# Side-chain swaps in a nanobody against a viral A-type inclusion protein

The target is the viral A-type inclusion protein from Phaeodactylibacter sp., or possibly one domain of it: MQTRMLTLSLALMLLAAACSNGGQSSQAEEEKFTTEQQTAQQAAFQKMMAVHDVAMEKIIEMNRLARSLKPYLDSLDDKRQLEEVNLAITRLETADEAMMQWMANSPKLGKLRDTLQHEQIIALLENEEKNIDKIGEEMTSSLENGKAVLANIQEPQKEN

The starting binder is a nanobody, numbered sequentially along its chain: EVQLVESGGGLVQAGGSLRLSCAASGFTLSDAVSYWYRQAPGKEREWVAAINYRGRTFYADSVKGRFTISRDNSKNTVYLQMNSLKPEDTAVYYCNVLDSTRGDKGEEYWGQGTQVTVSS

Predicted structure:
Amino acid sequence: MQTRMLTLSLALMLLAAACSNGGQSSQAEEEKFTTEQQTAQQAAFQKMMAVHDVAMEKIIEMNRLARSLKPYLDSLDDKRQLEEVNLAITRLETADEAMMQWMANSPKLGKLRDTLQHEQIIALLENEEKNIDKIGEEMTSSLENGKAVLANIQEPQKEN
Amino acid sequence: EVQLVESGGGLVQAGGSLRLSCAASGFTLSDAVSYWYRQAPGKEREWVAAINYRGRTFYADSVKGRFTISRDNSKNTVYLQMNSLKPEDTAVYYCNVLDSTRGDKGEEYWGQGTQVTVSS
């Protein structure tokens, strides 16, 4: 008798706490998404943001490299080297600015949940992950190219 | 010693304006990328605005047209002019600077934050 009443009391307290916190926090909102759907949405968002965060680690090095290359625009005489240096700088700066533009328009999960259905949210987040992945790939590629260009102009060149 | 010191926060009514300052010492802002972030209690940090080493500016959609980031190189200071403030702009605002001139990989600096509170 007491053991059953204690179990009922714990279950009632858990149900009351869940109702108080989850479903009735001052607004009459219906649950738009299941727990499984919310979890999938959060996972897709976190995956997109992980790609972004890894790519952001390159910003400092990209800025340094572009700055290191710029003086050579004024000191090199070789047309081919000037074109390579100018392209390397342009790629670094364009990739940096593309990252900033992506951040300006990046999805906010709360706002998506207010305006879209589950499948639309997942599709949008997966598409933006692809977009940020392309930006990150160009950041990496521009960095590798700029390093190679810098190394080539800093070493003595041999004539054939 | 490197420091970033934010100032200019406070309490303001909705529709009002504030100007935040981020003064740098120990390094030069003109060669760095500067950011403003904000964080409301219980929420994740949100990027707000950036100014790169070329002076190009970028804004989160939520603040575009209302906020303006700028840099005064002679004062080694980055500003955030905030107009048409809304209650949802209430947060601690942080200055973040990526300085590419120090160390092998450069350095990242954060200020202590300044509170902005917008009353409805």
């Amino acid at each position: 008798m007491q053991t059953r009443m204690l179990t009922l009391s714990l279950a009632l307290m858990l149900l009351a706490a869940a109702c108080s916190n989850g479903g009735q926090s001052s607004q009459a909102e219906e649950e738009k998404f299941t727990t499984e759907q919310q979890t999938a949405q959060q996972a897709a968002f976190q995956k997109m943001m992980a790609v972004h965060d890894v790519a952001m680690e390159k910003i400092i090095e990209m800025n340094r490299l572009a700055r290191s290359l710029k003086p050579y625009l004024d000191s090199l005489d070789d047309k081919r080297q000037l074109e390579e240096v100018n392209l390397a700088i342009t790629r670094l700066e364009t990739a940096d600015e593309a990252m900033m533009q992506w951040m300006a328009n990046s999805p906010k999960l709360g706002k998506l949940r207010d305006t879209l259905q589950h499948e639309q949210i997942i599709a949008l987040l997966e598409n933006e992950e692809k977009n940020i992945d392309k930006i990150g790939e160009e950041m990496t590629s521009s960095l590798e190219n700029g390093k190679a260009v810098l190394a080539n102009i800093q070493e003595p060149q041999k004539e054939n | 010693e490197v420091q970033l010191v934010e100032s200019g926060g406070g309490l303001v009514q909705a529709g009002g304006s504030l100007r935040l300052s981020c003064a740098a010492s120990g390094f030069t802002l003109s060669d760095a990328v500067s950011y403003w972030y904000r964080q409301a209690p219980g929420k994740e940090r949100e990027w707000v605005a950036a100014i790169n080493y070329r002076g190009r500016t970028f804004y989160a959609d939520s603040v575009k047209g209302r906020f303006t980031i700028s840099r005064d190189n002679s004062k080694n200071t980055v500003y955030l002019q905030m107009n048409s403030l809304k209650p949802e702009d209430t947060a601690v605002y942080y200055c973040n600077v990526l300085d590419s001139t120090r160390g092998d990989k450069g350095e990242e600096y954060w200020g202590q934050g300044t509170q902005v509170t917008v009353s409805s």

All structures here are computer models, and the effects on binding are predicted from their interfaces, not measured.

Trial 1. L98M changes a CDR3 leucine that rests against the target's Ile59 and Ile60. Modeling suggests that the binder retains its affinity. Methionine touches both isoleucines, and the binder's framework residues Glu44 and Glu46 pick up contacts with the target's Phe45 and Lys108, respectively. This greasy patch seems to accept either side chain. The starting design remains the running best.

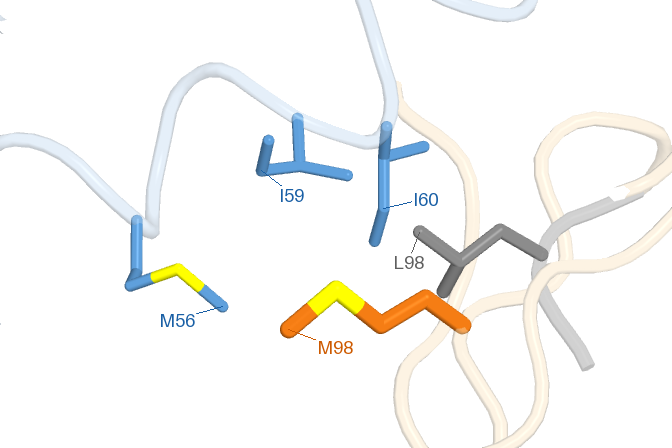
L98M beside the target's Met56, Ile59 and Ile60, with the old side chain gray, the new one orange and target residues blue. These views use one predicted model apiece and draw its polar contacts as dashes; the description keeps to bonds found in a majority of the models.

Trial 2. In R56K+S100T, CDR2's Arg56 starts out salt-bridged to the target's Glu97, while CDR3's Ser100 touches the target's Ile60 and hydrogen-bonds to Arg64 and Arg67. If both swaps are made, binding is likely to be better. Lysine keeps the salt bridge, and threonine keeps the Ile60 contact and the Arg67 bond, though not those with Arg64. Both preserve the old chemistry, and the contacts do not reveal which helps. The pair enters the running best.

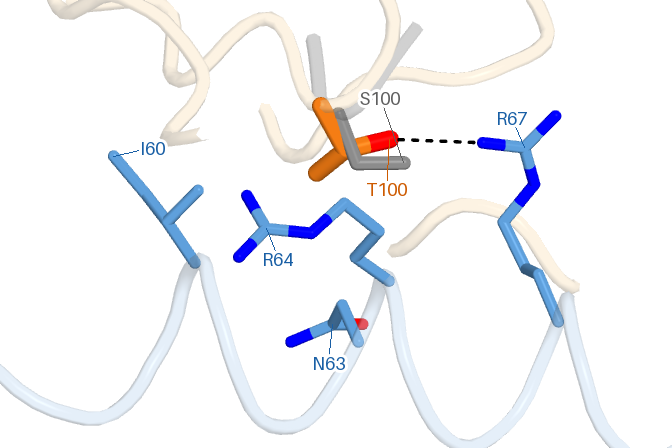
S100T with the target's Ile60, Asn63, Arg64 and Arg67.

Trial 3. Y53F removes the hydroxyl from a CDR2 tyrosine that lies against the target's Asn63 and Arg67 and hydrogen-bonds to Glu93. Predicted affinity worsens. The binder shifts, and phenylalanine meets the target's Asn63, Ala66 and Glu93 with no hydrogen bond. The hydroxyl probably helps hold the ring in place, and Tyr53 stays.

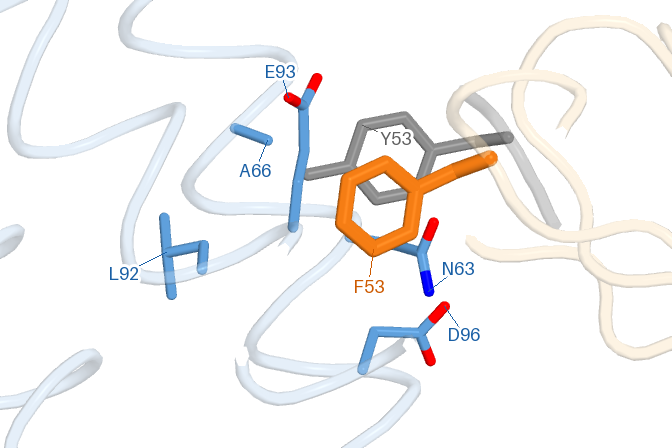
Y53F near the target's Asn63, Ala66 and Glu93, with the old binder laid onto the new pose.

Trial 4. Y53R+T101L replaces the same tyrosine, bonded to the target's Glu93, along with a CDR3 threonine that only grazes the target's Arg67. Put simply, the pair is expected to make the binder stick far less tightly. The model finds no reliable placement, so there are no new contacts to read. Losing the ring and bringing positive charge near the target's Arg67 could be responsible, but the leucine may contribute. Neither swap is kept.

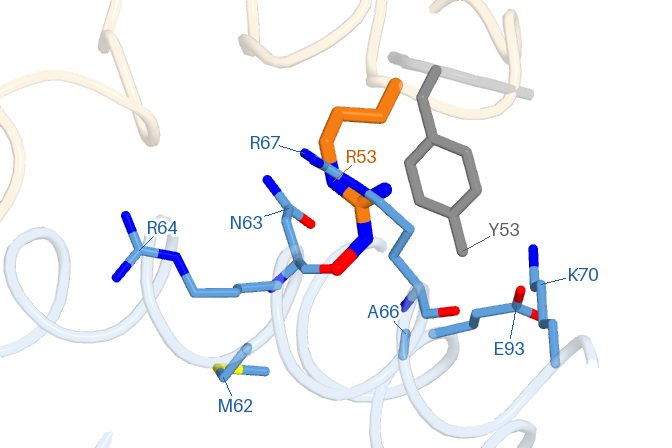
Y53R with the target's Asn63, Arg67, Lys70 and Glu93.

Trial 5. R54D reverses the charge of a CDR2 arginine that forms salt bridges with the target's Glu93 and Glu97. Modeling suggests a large gain in affinity. In a shifted pose, aspartate pairs with the target's Lys70, although it also sits near the like-charged Glu93. The binder's Val33 now touches the target's Asn63, its Arg102 gains a backbone hydrogen bond with Arg64, and its Lys56 lies less snugly against Glu97. The benefit may come from the new seating as much as from the new charge pair. R54D joins the running best.

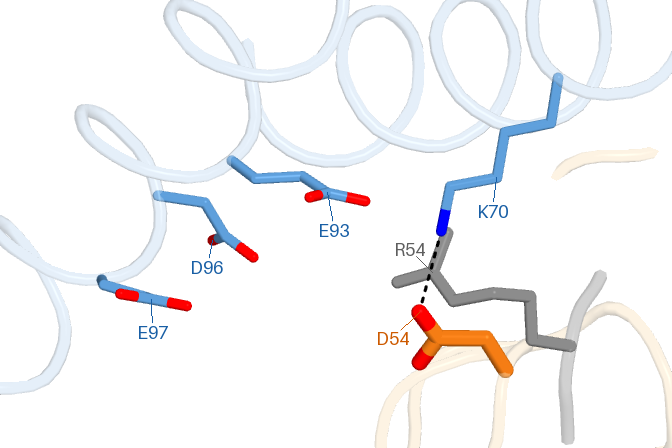
R54D among the target's Lys70, Glu93, Asp96 and Glu97.

Trial 6. F58Y+T101S alters a CDR2 ring lying on the target's Glu97 and Met100, and the CDR3 threonine that brushes the target's Arg64 and Arg67. With these swaps, binding is likely to be comparable. Tyrosine keeps the ring's contacts, and serine stays peripheral. The pose moves: the binder's Thr100 gains a backbone hydrogen bond with the target's Arg67, while Thr100 and Arg102 lose theirs with Arg64, and the binder's Lys56 loses its salt bridge. These changes may roughly cancel, and the running best stands.

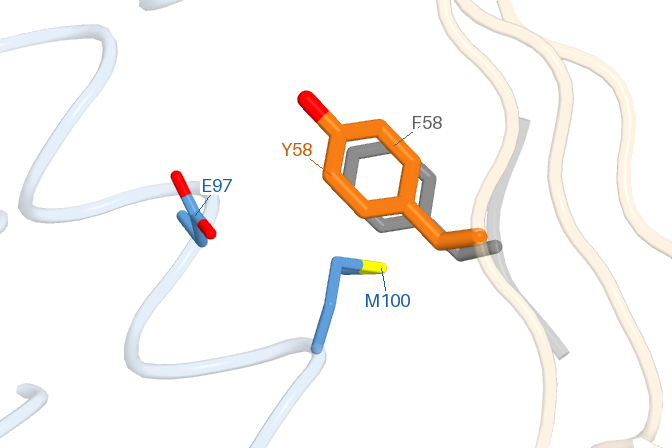
F58Y against the target's Glu97 and Met100.

Trial 7. K105M takes the charge off a CDR3 lysine in only faint contact with the target's Ile60 and Arg64. Predicted affinity is maintained. Methionine skims the same residues and the target's Arg4, which suggests that the charge here matters little. The swap is not carried forward.

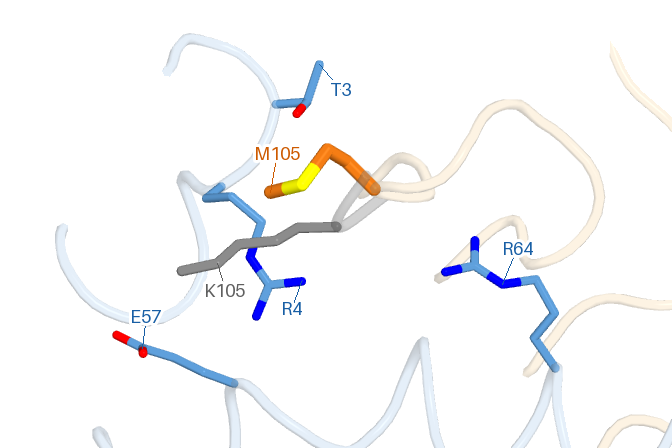
K105M with the target's Thr3, Arg4, Glu57 and Arg64.

Trial 8. V33A trims a CDR1 valine that presses on the target's Asn63. In short, the binder is predicted to stick more tightly. Alanine hardly reaches Asn63, but the binder's Thr100 now settles against it, while the binder's Arg102 gives up its backbone bond with the target's Arg64. A smaller side chain plausibly leaves CDR3 room to fit against the helix. The running best now includes V33A.

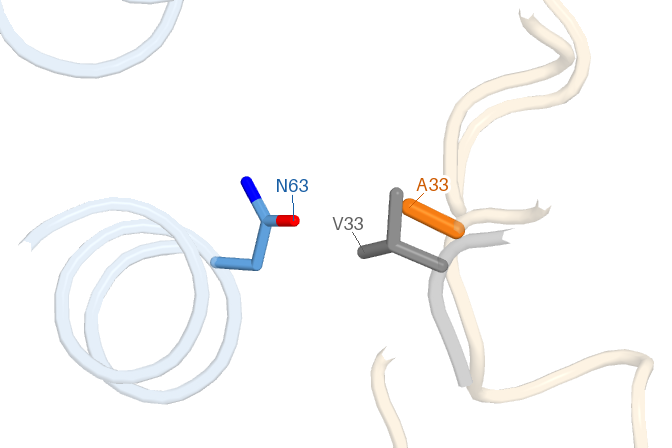
V33A next to the target's Asn63.

Trial 9. Y53E+D104W changes the CDR2 tyrosine that spans the target's Asn63, Arg67 and Glu93, and a CDR3 aspartate with a backbone hydrogen bond to the target's Arg64. Modeling suggests that the binder loses much of its affinity. No trustworthy pose emerges. Glutamate might be repelled by the target's Glu93, and tryptophan might disrupt the loop, but the effects cannot be separated. Both are dropped.

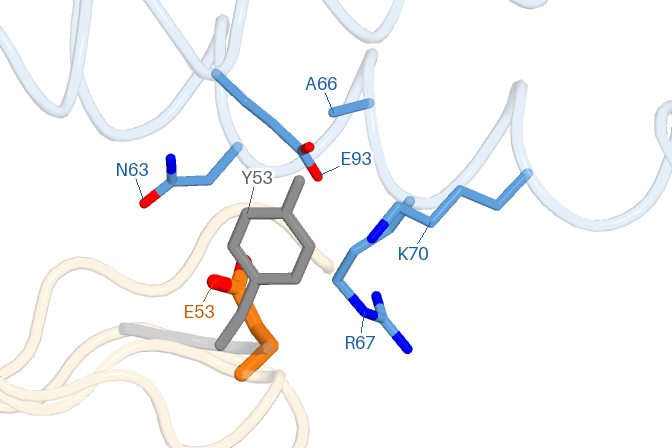
Y53E laid onto the earlier design's pose, near the target's Asn63, Arg67, Lys70 and Glu93.

Trial 10. D99G+D104E swaps two CDR3 aspartates: Asp99 just reaches the target's Ile60, and Asp104 makes the backbone bond with the target's Arg64. If this pair is introduced, binding is likely to be poorer. The pose shifts, glycine merely grazes the target's His52, Met56 and Met103, and glutamate finds no lasting partner. The binder's Thr100 loses its hold on the target's Asn63 and Arg67, and its framework Trp47 leaves Met100. Either swap could have reshaped the loop, and both aspartates stay.

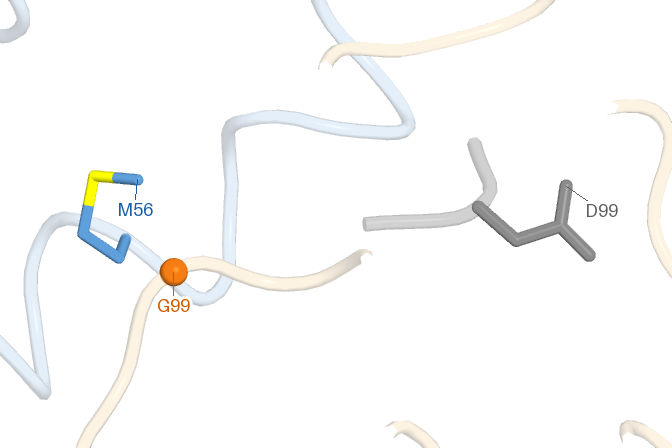
D99G near the target's Met56, with the old binder laid onto the new pose.

Trial 11. Y53I puts a branched hydrocarbon in place of the CDR2 ring that covers the target's Asn63 and Arg67 and bonds to Glu93. Predicted affinity falls. Isoleucine scarcely touches Asn63. The binder's Asn52 and Thr100 lose their hydrogen bonds to the target's Asp96 and Arg67, respectively, though its Lys105 gains contact with Glu61. As with phenylalanine, hydrophobic bulk seems a poor substitute for tyrosine's reach and hydroxyl, so the swap is discarded.

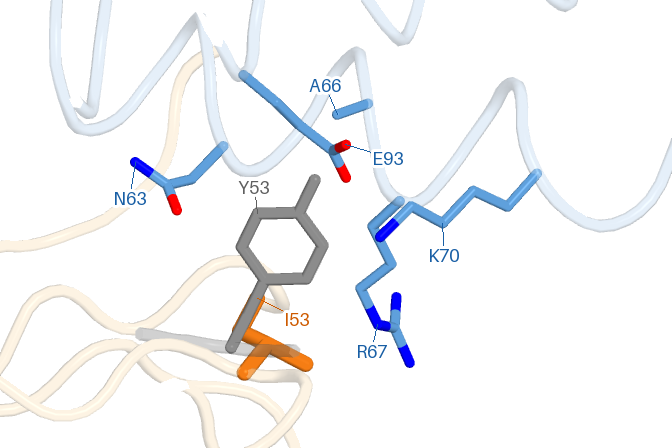
Y53I with the target's Asn63, Arg67 and Glu93.

Trial 12. G106H adds a side chain to a CDR3 glycine that lightly touches the target's Ile60 and Arg64. Put simply, this should make the modeled binder stick less tightly. Histidine makes no steady contact, the binder's Asp104 loses its bond with the target's Arg64, and CDR1's Tyr35 comes off the target's Met56. Glycine may allow a backbone shape that histidine resists, and it is retained.

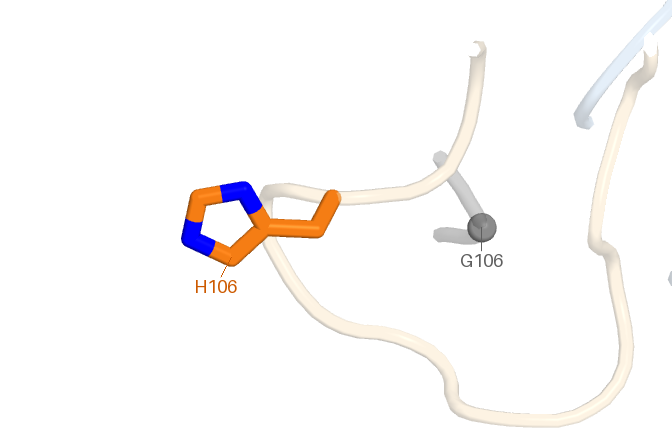
G106H, with the old binder laid onto the new pose and no target residue close enough to draw.

Trial 13. T101S, now alone, removes a methyl group from the CDR3 threonine at the fringe of the target's Arg67. Modeling suggests that affinity holds steady. Serine has no consistent target contact, and the binder's Thr100 gains one with the target's Ile60. The methyl seems dispensable, and the running best is unchanged.

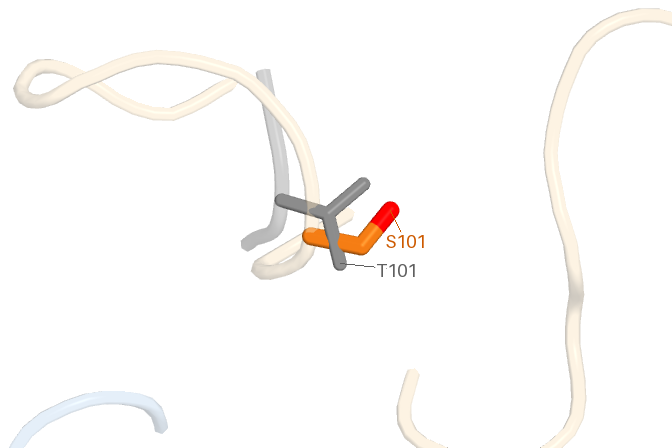
T101S, with the old binder laid onto the new pose and no target residue in drawing range.

Trial 14. Y59D+K105G changes two marginal residues: CDR2's Tyr59 brushes the target's Ala104, and CDR3's Lys105 brushes the target's Ile60, Glu61 and Arg64. With both in place, binding is likely to be weaker. The new residues remain marginal. The binder's Lys56 and Thr100 gain contact with the target's Glu97 and Ile60, respectively, but its Gly103 and Asp104 lose their bonds with Arg64, and its Trp47 leaves Met100. Either swap may act indirectly through loop shape, and neither is adopted.

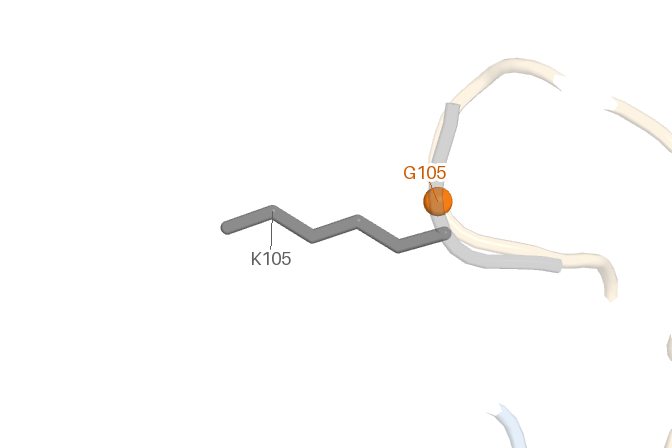
K105G, with the old binder laid onto the new pose and no target residue near enough to show.

Trial 15. N52K+K105N replaces a CDR2 asparagine hydrogen-bonded to the target's Asp96, together with the outlying CDR3 lysine. Predicted affinity declines. Lys52 forms a salt bridge with Asp96, Asn105 stays at the edge, and the binder's Arg102 regains its bond with the target's Arg64. However, the binder's Tyr35 and Trp47 lose contact with the target's Met56 and Met100, respectively. The lost packing may outweigh the salt bridge, though neither swap can be singled out. The running best stands.

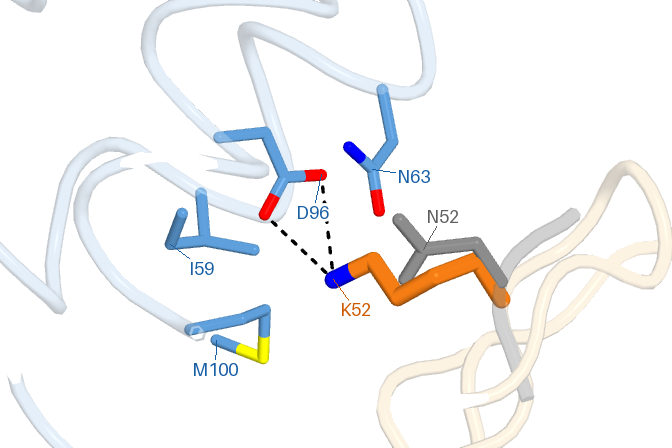
N52K with the target's Ile59, Asn63, Asp96 and Met100.

Trial 16. L98V shortens the CDR3 leucine that sits on the target's Ile59 and Ile60. In plain terms, the binder is predicted to stick far less tightly. Valine reaches only Ile60 and the pose shifts, costing the binder's Tyr35 its contact with the target's Met56 and its Tyr53 the bond to Glu93. Since methionine was tolerated, this position probably needs enough length to reach both isoleucines. Leucine stays.

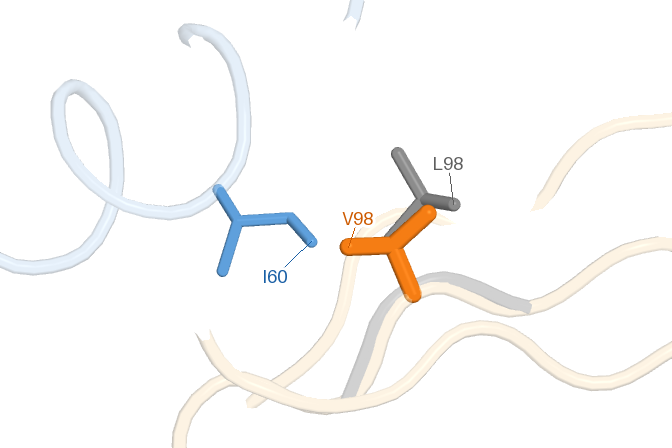
L98V beside the target's Ile60, with the old binder laid onto the new pose.

Trial 17. T100R+E108W enlarges two CDR3 residues: Thr100 lies against the target's Asn63 and Arg64 and hydrogen-bonds to Arg67, while Glu108 grazes the target's Ile60. Modeling suggests a large loss of affinity. In a shifted pose, arginine has only a backbone bond with Arg64, and tryptophan lands on the target's Met56. The binder's Asp31, Trp47 and Leu98 lose their packing against the target's Arg67, Met100 and Ile59, respectively. Added bulk at either site, or positive charge beside the target's arginines, could be the cause. The pair is set aside.

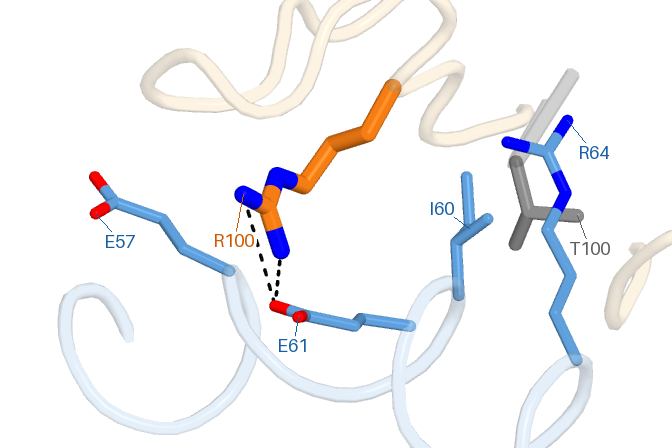
T100R with the target's Glu57, Ile60, Glu61 and Arg64, with the old binder laid onto the new pose.

The overall best design comes from trial 8 and carries V33A+R54D+R56K+S100T. Its interface is modeled with confidence, and it is predicted to bind far better than the start. Its sequence is: EVQLVESGGGLVQAGGSLRLSCAASGFTLSDAASYWYRQAPGKEREWVAAINYDGKTFYADSVKGRFTISRDNSKNTVYLQMNSLKPEDTAVYYCNVLDTTRGDKGEEYWGQGTQVTVSS

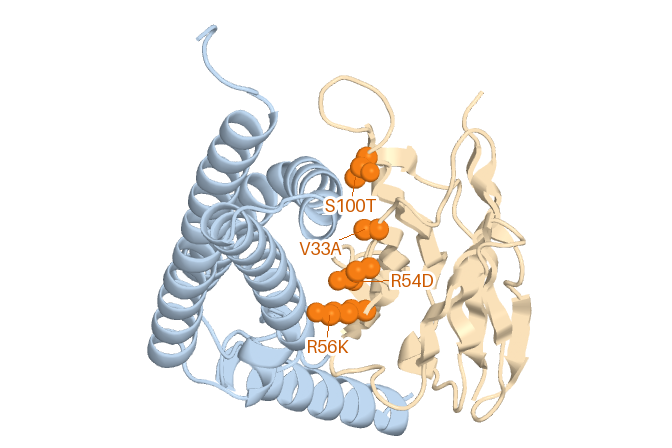
The final complex, with the target pale blue, the binder pale orange and side chains that differ from the start as orange spheres.

The predictions favor a binder that covers the target's hydrophobic helical surface. Position 98 needs a long nonpolar side chain, leucine or methionine, across the target's Ile59 and Ile60. The binder's aromatic Tyr35, Trp47 and Phe58 cover the target's Met56, Met100, Met103 and Ala104 between them, and several weaker designs lose part of this packing.

Around that patch, the models favor tyrosine at binder position 53 for its bond to the target's Glu93, and small alanine at 33. Aspartate is preferred to arginine at 54, although its salt bridge to the target's Lys70 does not persist in the final model. The final design also pairs its Asn52 with the target's Asp96, Lys56 with Glu97, Asp31 and Thr100 with Arg67, and Gly103 and Asp104 with Arg64 through backbone hydrogen bonds.

The predictions argue against shortening Leu98, replacing Tyr53 or putting a bulky residue at Gly106, and paired swaps urge caution with large side chains at 100, 104 and 108. Serine at 101 and methionine at 105 are tolerated. An added salt bridge is no guarantee of better predicted binding, especially when packing elsewhere is lost.